Side-chain swaps in a minibinder against a Mycoplasmopsis synoviae DUF402 domain-containing protein

The site on this DUF402 domain-containing protein is largely helical and mixes aromatic and aliphatic side chains with charged ones. A binder must cover the oily surface without stranding polar groups away from water or a partner.

Target sequence: MKGIMAAIINKPSWNQAKVNSKVTIQAYKYDGSLYRKWKNASIILNNSRHIVFYLKNTKVYNEGKTSYSWLYRHDAIWFMPKDSFYNCIISFDDTGLLYYINVASKPYFEENVLKFIDFDLDIKHSSKKHLQIVDRMEFKTNFKKMKYPEKLKDIIYKEIHNIFLNYNEYKYFFSGRVLNYYVELLKKQGYISEFQAKRLRQIIKDDFVSEEDQYLKNL

Starting minibinder: MSEKQRKMYRNIVQLFNVGQDIVKSSGGPKGLTKELLRDLRDLVSKFDDPRMRKYKRIIDKMLEEL

Here is the predicted structure of the unmutated complex.
């Protein structure tokens, strides 16, 4: 933890994270060990609120005791708010949107690498659109083993609550309008054709129109 | 219950479970602030079934210990 925590505490320079550049994303555990790496993520937006990536056919490396890699074929948009303790990959699957939220440190960018510390807890779509917290046992184990500071517990708890509020209110990356904006950005930047953009917009429409209809009908 | 209420209920159960994990790993309720415990109490109080009433009692005990 000491080396990566020191890098996170040191003020990062976001000026080097240029839109349309390809970067490596690295997730670390609190003890400083590299846990997972994504190669060739494309920066599609970088502003004061967040940095956002596009992924397609991304090679992902697991860096534990048994190292392996796989090819992640989905179109995905990765939102990394700069002042929050989470980041979210939204993958476009034929069955709908798949959300994978890492409970994590604020991101740090240095020398073409985006880094964050993974805090074990993940929040995922489990069955047909409700979010589920997973890996609570890993969090409990690592909290003791890696000696997480007590202040971190309050931060993680509060961030999970905020994620659920945004989910219930269709805010941020839970908003179909927000996701459609980024699909159009991908098209304007040349990452996807109009044909592919139409497919992604249809996935969003099917996923969010149904959810919004159910929400409104229950009011 | 509406679908929105069912989603909120499920999320509150999960949040309570994380809160309990934190309290147990800290050796007591000092692992969460009074502010966070009061916020959680407000959430569980939106429902009046036996489970949420039990959660509320647990949270009230935690607040008394702080």
């Amino acid at each position: 933890m000491k080396g990566i925590m020191a890098a996170i505490i040191n003020k990062p320079s976001w000026n080097q994270a240029k839109v349309n550049s390809k970067v490596t994303i690295q997730a670390y555990k609190y003890d400083g060990s590299l846990y997972r790496k994504w190669k060739n993520a494309s920066i599609i937006l970088n502003n004061s609120r967040h940095i956002v990536f596009y992924l397609k056919n991304t090679k992902v490396y697991n860096e534990g005791k048994t190292s392996y890699s796989w090819l992640y074929r989905h179109d995905a948009i990765w939102f990394m708010p700069k002042d929050s303790f989470y980041n979210c990959i939204i993958s476009f699957d034929d069955t709908g949107l798949l959300y994978y939220i890492n409970v994590a440190s604020k991101p740090y960018f240095e020398e073409n690498v985006l880094k964050f510390i993974d805090f074990d807890l993940d929040i995922k779509h489990s069955s047909k659109k409700h979010l589920q917290i997973v890996d609570r046992m890993e969090f409990k184990t690592n909290f003791k083993k890696m000696k997480y500071p007590e202040k971190l517990k309050d931060i993680i708890y509060k961030e999970i609550h905020n994620i659920f509020l945004n989910y219930n209110e269709y805010k941020y990356f839970f908003s179909g309008r927000v996701l459609n904006y980024y699909v159009e950005l991908l098209k304007k930047q040349g990452y996807i054709s109009e044909f592919q953009a139409k497919r992604l917009r249809q996935i969003i429409k099917d996923d969010f129109v149904s959810e919004e209809d159910q929400y409104l009908k229950n009011l | 219950m509406s679908e929105k209420q069912r989603k909120m209920y499920r999320n509150i159960v999960q949040l309570f479970n994380v809160g309990q994990d934190i309290v147990k790993s800290s050796g007591g309720p000092k692992g969460l602030t009074k502010e966070l415990l009061r916020d959680l109490r407000d959430l569980v109080s939106k429902f009046d079934d036996p489970r949420m009433r039990k959660y509320k009692r647990i949270i009230d005990k935690m607040l008394e210990e702080l």

All structures and binding outcomes here are computed predictions, not measurements. Residues numbered 66 or below belong to the binder unless marked otherwise, and higher numbers belong to the target. Each mutant is made from the running best and compared with it.

(1) In p.Leu15Met/p.Asn17Ala, both swaps fall in the binder's first helix, where Leu15 rests against target Tyr157, Ile160 and His161, and Asn17 against Arg136. The thing to know about this pair is that it leaves the predicted interaction about the same. Met15 touches His161 and Phe164, while Ala17 keeps a backbone hydrogen bond to Arg136, suggesting that the asparagine side chain is dispensable. Neither swap is kept.

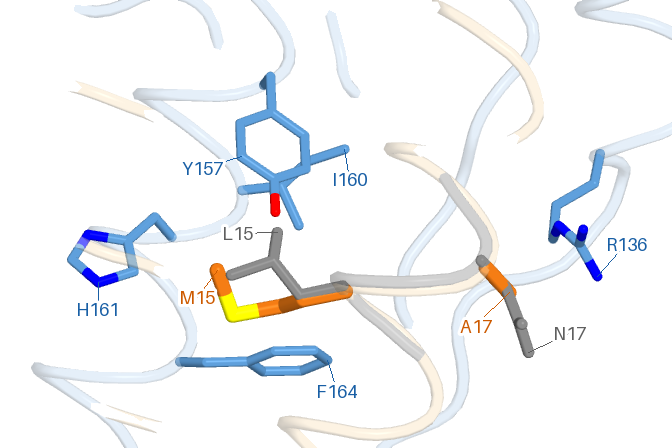
Swaps p.Leu15Met/p.Asn17Ala beside target Arg136, Tyr157, Ile160, His161 and Phe164, with old side chains gray, new ones orange and target residues blue. Dashes in these pictures mark polar contacts in a single prediction; the text goes by what most predictions agree on, which may be fewer bonds.

(2) The swap p.Val18Leu lengthens a first-helix residue that contacts target Ile133 and Ile160. It yields a binder predicted to grip more firmly, which becomes the running best. Leu18 lies against Tyr157 and Ile160, and Leu15 gains Phe164. Better nonpolar packing probably outweighs the loss of hydrogen bonds to Asn168 and Glu150.

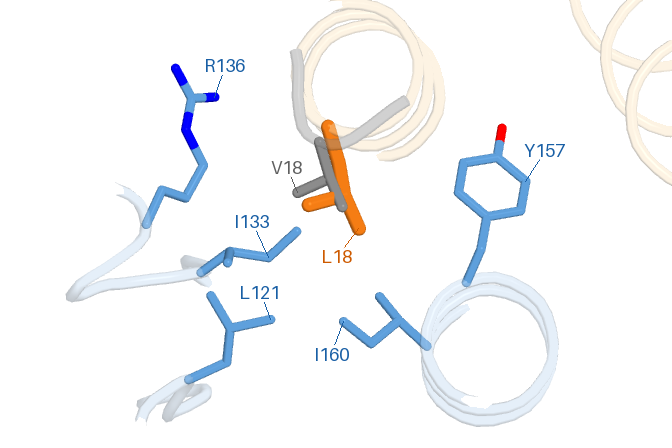
Swap p.Val18Leu among target Leu121, Ile133, Arg136, Tyr157 and Ile160.

(3) Early in the first helix, p.Met8Leu replaces a methionine lying against target Asn168. Of note, it improves predicted affinity and is carried forward. Leu8 keeps the contact and adds a backbone hydrogen bond to Asn168, perhaps because the shorter, less flexible side chain lets the helix settle.

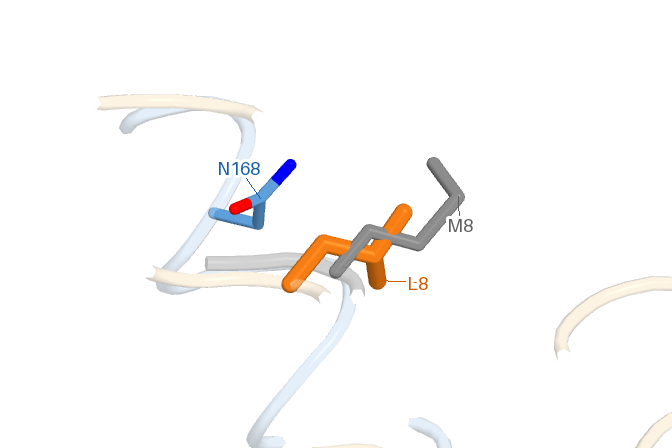
Swap p.Met8Leu beside target Asn168.

(4) Mutant p.Asn11Phe/p.Leu32Phe alters first-helix Asn11, which touches target Phe164, and loop residue Leu32, which touches Tyr157. Computed binding is far weaker, and the pair is dropped. The binder cannot be placed reliably. The rings may crowd the interface, but neither can be blamed individually.

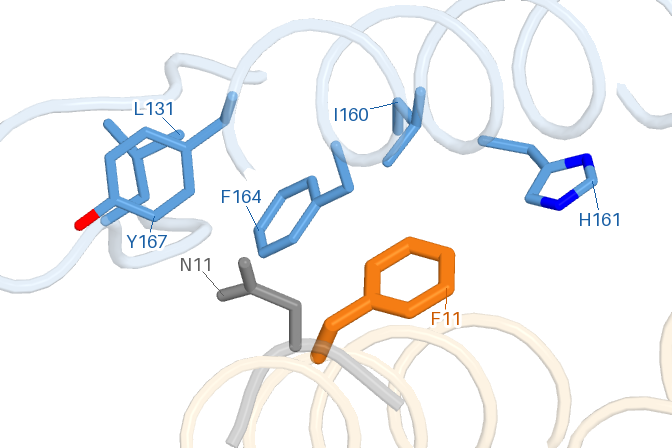
Swap p.Asn11Phe among target Leu131, Ile160, His161, Phe164 and Tyr167.

(5) The swap p.Leu15Phe changes the leucine nestled among target Tyr157, Ile160, His161 and Phe164. Given this swap, binding is expected to be greatly diminished, so leucine stays. Phe15 keeps the same neighbors and adds a backbone hydrogen bond to Tyr157. The contacts do not explain the loss, though a rigid ring may fit this hollow poorly.

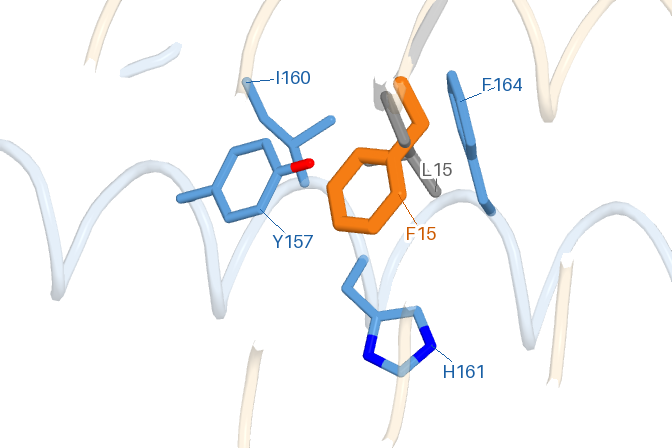
Swap p.Leu15Phe among target Tyr157, Ile160, His161 and Phe164.

(6) In the second helix, p.Leu40Ile replaces a residue that only grazes target Tyr157. With it, the modelled binder grips worse, and the swap is discarded. Ile40 contacts Tyr157 and His161, while Leu15 exchanges its Tyr157 packing for a backbone hydrogen bond. Branching nearer the backbone may disturb the helix or its neighbors.

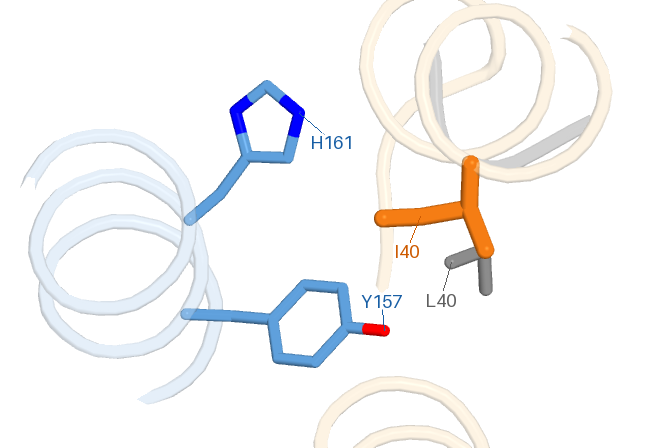
Swap p.Leu40Ile beside target Tyr157 and His161.

(7) Mutant p.Arg10Phe removes a first-helix arginine that lies along target His130. The thing to know is that it greatly weakens the predicted interaction, so Arg10 remains. Phe10 touches both His130 and Gln132, so lost packing is not the evident cause. This polar edge may prefer a charged, hydrogen-bonding side chain.

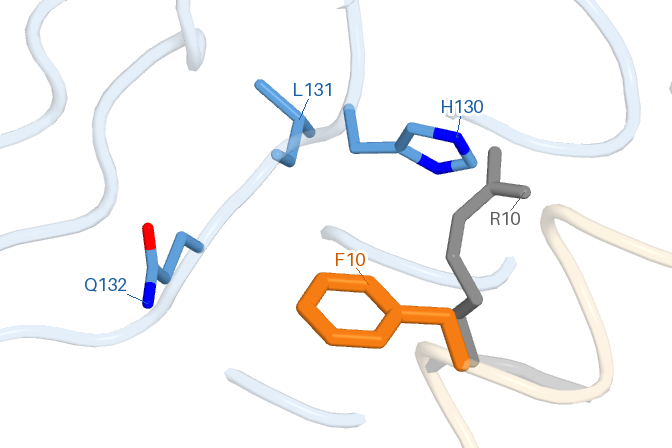
Swap p.Arg10Phe beside target His130, Leu131 and Gln132.

(8) In p.Gly19Ala/p.Asp39Ser, the outgoing first-helix glycine just brushes target Tyr157, and the second-helix aspartate hardly reaches His161. The pair yields a binder expected to grip more firmly, the new running best. Ala19 presses against Tyr157, Ser39 remains peripheral, and Ser25 and Thr33 gain backbone hydrogen bonds to Lys153 and Asp154, respectively. Alanine plausibly fills a gap and steadies the helix, although neither swap is tested alone.

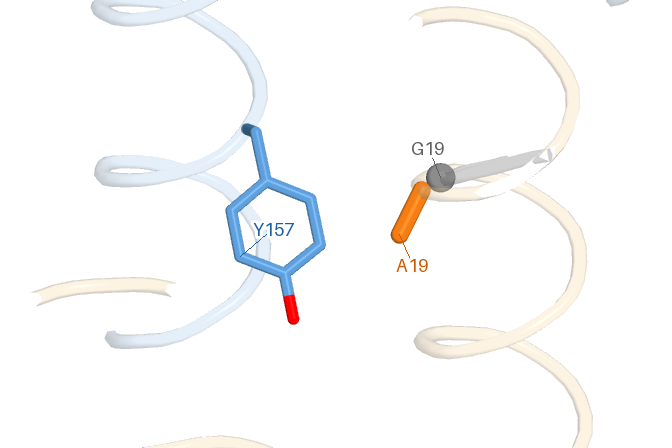
Swap p.Gly19Ala beside target Tyr157.

(9) The swap p.Leu43Phe enlarges a second-helix residue resting on target Leu165. Of note, it sharply weakens predicted affinity and is not retained. Phe43 reaches His161 as well as Leu165. The contacts offer no clear explanation, but the ring may be too bulky.

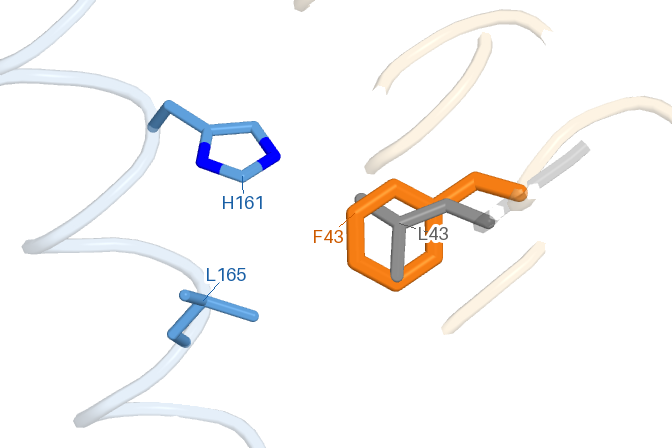
Swap p.Leu43Phe beside target His161 and Leu165.

(10) Mutant p.Gln14Tyr replaces a first-helix glutamine that touches target Gln132 and hydrogen-bonds to the backbone of Leu131 and Ile133. Computed binding is much weaker, and Gln14 stays. No dependable pose emerges. Glutamine's amide can donate and accept hydrogen bonds through separate atoms, a geometry that tyrosine probably cannot reproduce.

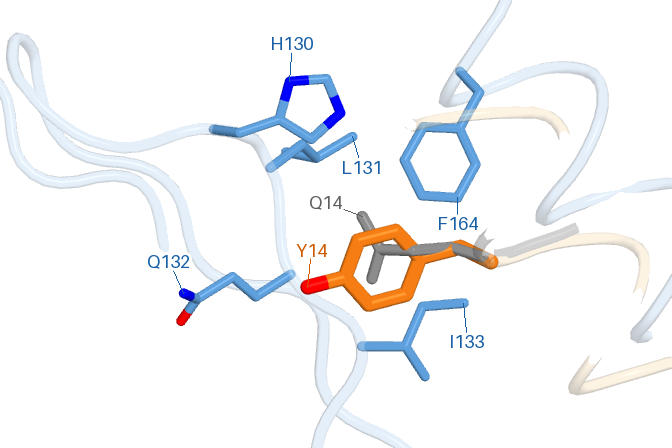
Swap p.Gln14Tyr among target His130, Leu131, Gln132, Ile133 and Phe164.

(11) Mutant p.Leu15Met/p.Leu40Val alters Leu15, now against target Ile160, His161 and Phe164, and Leu40, which skims Tyr157 and His161. Given both swaps, expected binding is greatly diminished, and they are dropped. Met15 touches Tyr157, His161 and Phe164 but misses Ile160, Val40 meets Tyr157, and Leu43 loses Leu165. Methionine is tolerated in the first mutant, so suspicion falls on valine, which branches like isoleucine, though the backgrounds differ.

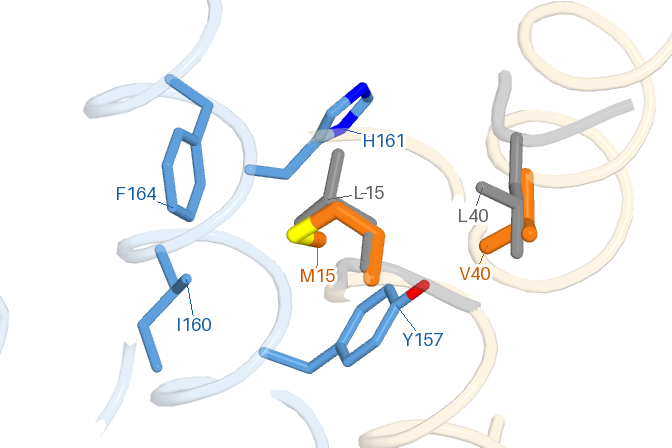
Swaps p.Leu15Met/p.Leu40Val among target Tyr157, Ile160, His161 and Phe164.

(12) The swap p.Leu36His changes a second-helix leucine lying against target Tyr157 and Lys158. With it, the binder is predicted to grip far better and becomes the running best. His36 keeps both contacts and hydrogen-bonds to Asp154, as does the Thr33 side chain. Histidine likely suits this boundary because its ring can pack while giving the carboxylate a polar partner.

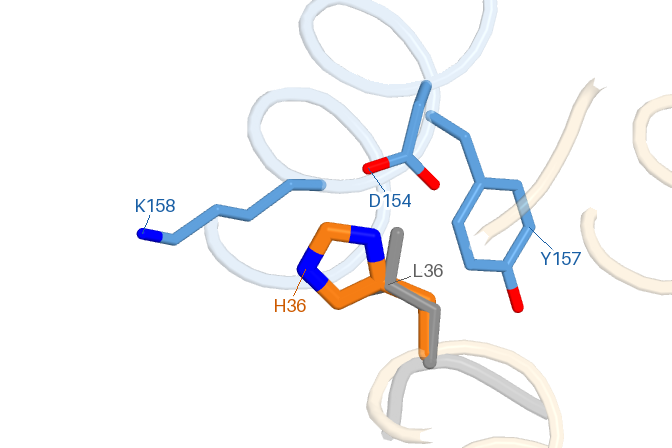
Swap p.Leu36His beside target Asp154, Tyr157 and Lys158.

(13) Mutant p.Leu40Trp puts an indole where leucine now contacts target Tyr157. The thing to know is that it severely weakens the modelled interaction, so Leu40 is kept. The binder has no reliable placement. Together with the isoleucine and valine mutants, this suggests a position sensitive to both size and branching.

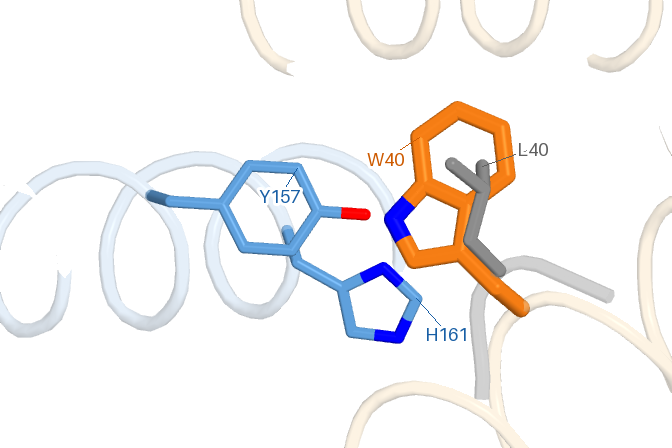
Swap p.Leu40Trp beside target Tyr157 and His161.

(14) The swap p.Gln14Arg replaces the amide that bonds to the backbone of target Leu131 and Ile133 and now touches Phe164. It yields a binder predicted to grip far less firmly, which is set aside. In a different pose, Arg14 meets target Tyr28, Tyr108 and Ile117, near the like charge of Lys115. As with tyrosine, losing the amide seems to remove an anchor.

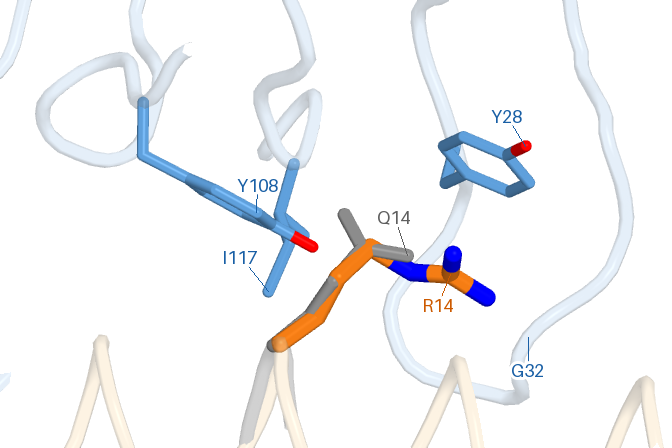
Swap p.Gln14Arg, with the old binder laid onto the new pose, near target Tyr28, Gly32, Tyr108 and Ile117.

(15) Mutant p.Leu8Gln/p.Arg10Ala changes Leu8, which has packing and a backbone hydrogen bond with target Asn168, and Arg10, now hydrogen-bonded to His130. Of note, predicted affinity falls steeply, and neither swap is kept. Both new residues touch their old partners without those bonds, and Lys7 loses its bond to the Tyr167 backbone. These losses probably outweigh a new bond from Asn11 to Asn168, but each swap's share is unknown.

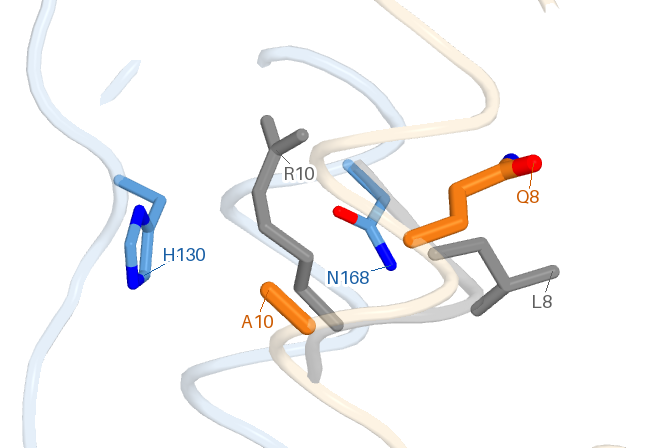
Swaps p.Leu8Gln/p.Arg10Ala beside target His130 and Asn168.

(16) Mutant p.Asp21Gln/p.Thr33Lys alters first-helix Asp21, salt-bridged to target Arg136 and Lys140, and loop residue Thr33, hydrogen-bonded to Asp154. Computed binding is weaker, and the running best stands. The pose changes, placing Gln21 against Phe85 and Lys106, with Lys33 just reaching Glu150. Losing the salt bridges, the threonine hydroxyl or both may free the binder to move.

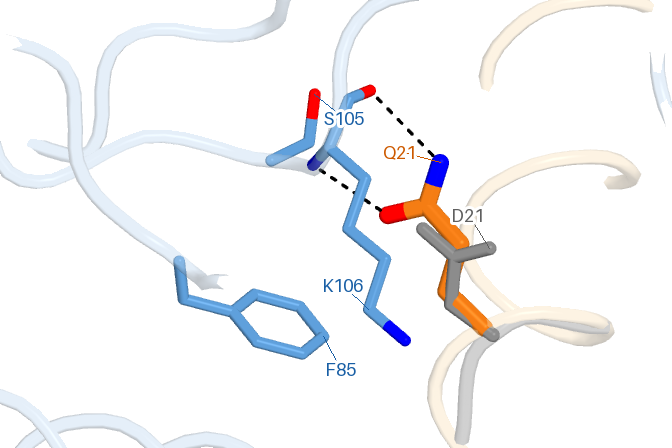
Swap p.Asp21Gln, with the old binder laid onto the new pose, near target Phe85, Ser105 and Lys106.

(17) The swap p.Thr33Ile changes only the threonine that lies against target Asp154 and hydrogen-bonds to it. Given this swap, binding is expected to be much diminished, so Thr33 remains. Ile33 keeps the backbone bond but shifts its packing to Tyr157, which Leu15 and Leu32 no longer contact. The hydroxyl probably both satisfies Asp154 and positions the loop.

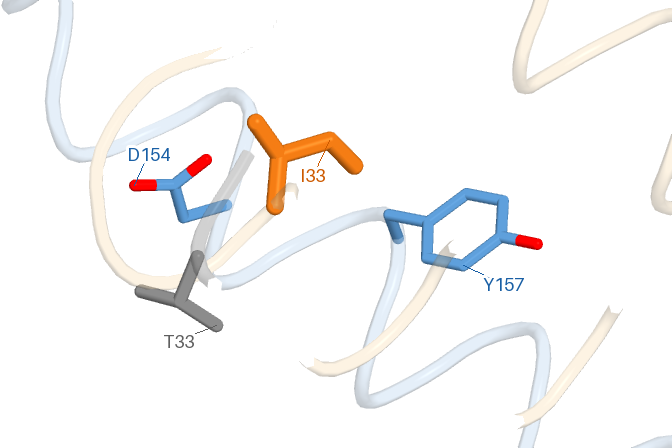
Swap p.Thr33Ile beside target Asp154 and Tyr157.

(18) Mutant p.Leu8Asn/p.Leu15Tyr replaces the leucine on target Asn168 and the one among Tyr157, Ile160, His161 and Phe164. With these swaps, the modelled binder grips far worse and is discarded. Its pose is uncertain. A poor fit for tyrosine would echo p.Leu15Phe, though Asn8 may also contribute.

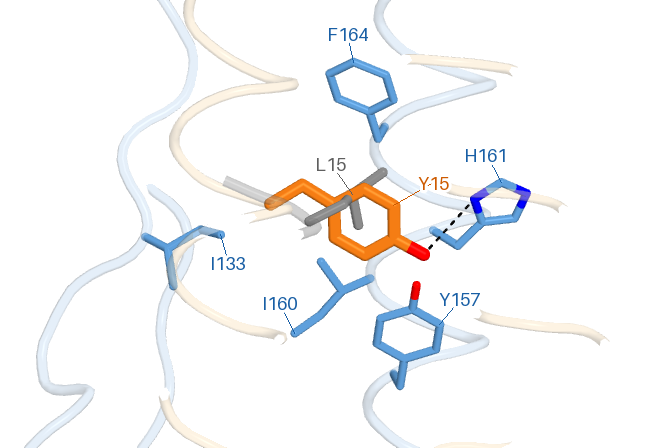
Swap p.Leu15Tyr among target Ile133, Tyr157, Ile160, His161 and Phe164.

The best design overall is mutant 12, carrying p.Met8Leu/p.Val18Leu/p.Gly19Ala/p.Leu36His/p.Asp39Ser. It has a confidently modelled interface and is predicted to bind far better than the starting design.

Final sequence: MSEKQRKLYRNIVQLFNLAQDIVKSSGGPKGLTKEHLRSLRDLVSKFDDPRMRKYKRIIDKMLEEL

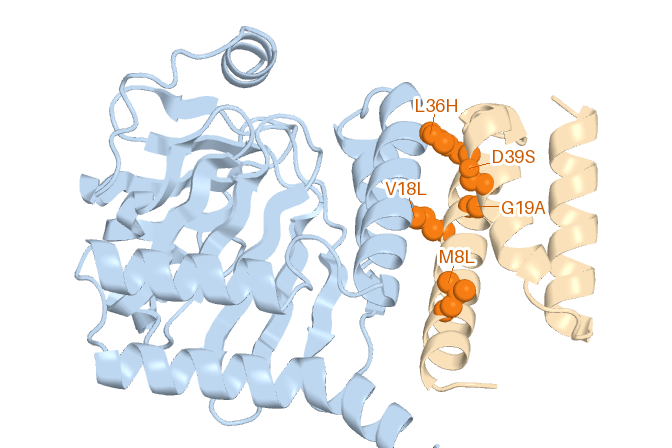
The final complex, with the target pale blue, the binder pale orange and side chains that differ from the start as orange spheres.

Against this target, the predictions favor an aliphatic center: Leu15 and Leu18 over target Tyr157 and Ile160, with Leu15 also reaching His161 and Phe164. Ala19, Leu32 and Leu40 gather around Tyr157, while Leu43 covers Leu165 and Leu8 meets Asn168. Around that center they favor matched polar groups: the Gln14 amide for the backbone of Leu131 and Ile133, Arg10 for His130, the Thr33 hydroxyl and His36 ring for Asp154, and probably the Asp21 carboxylate for Arg136 and Lys140. They disfavor aromatic rings at binder positions 10, 14, 15, 40 and 43, branching near the backbone at 40, and removal of the polar anchors, even when the replacement touches more of the target.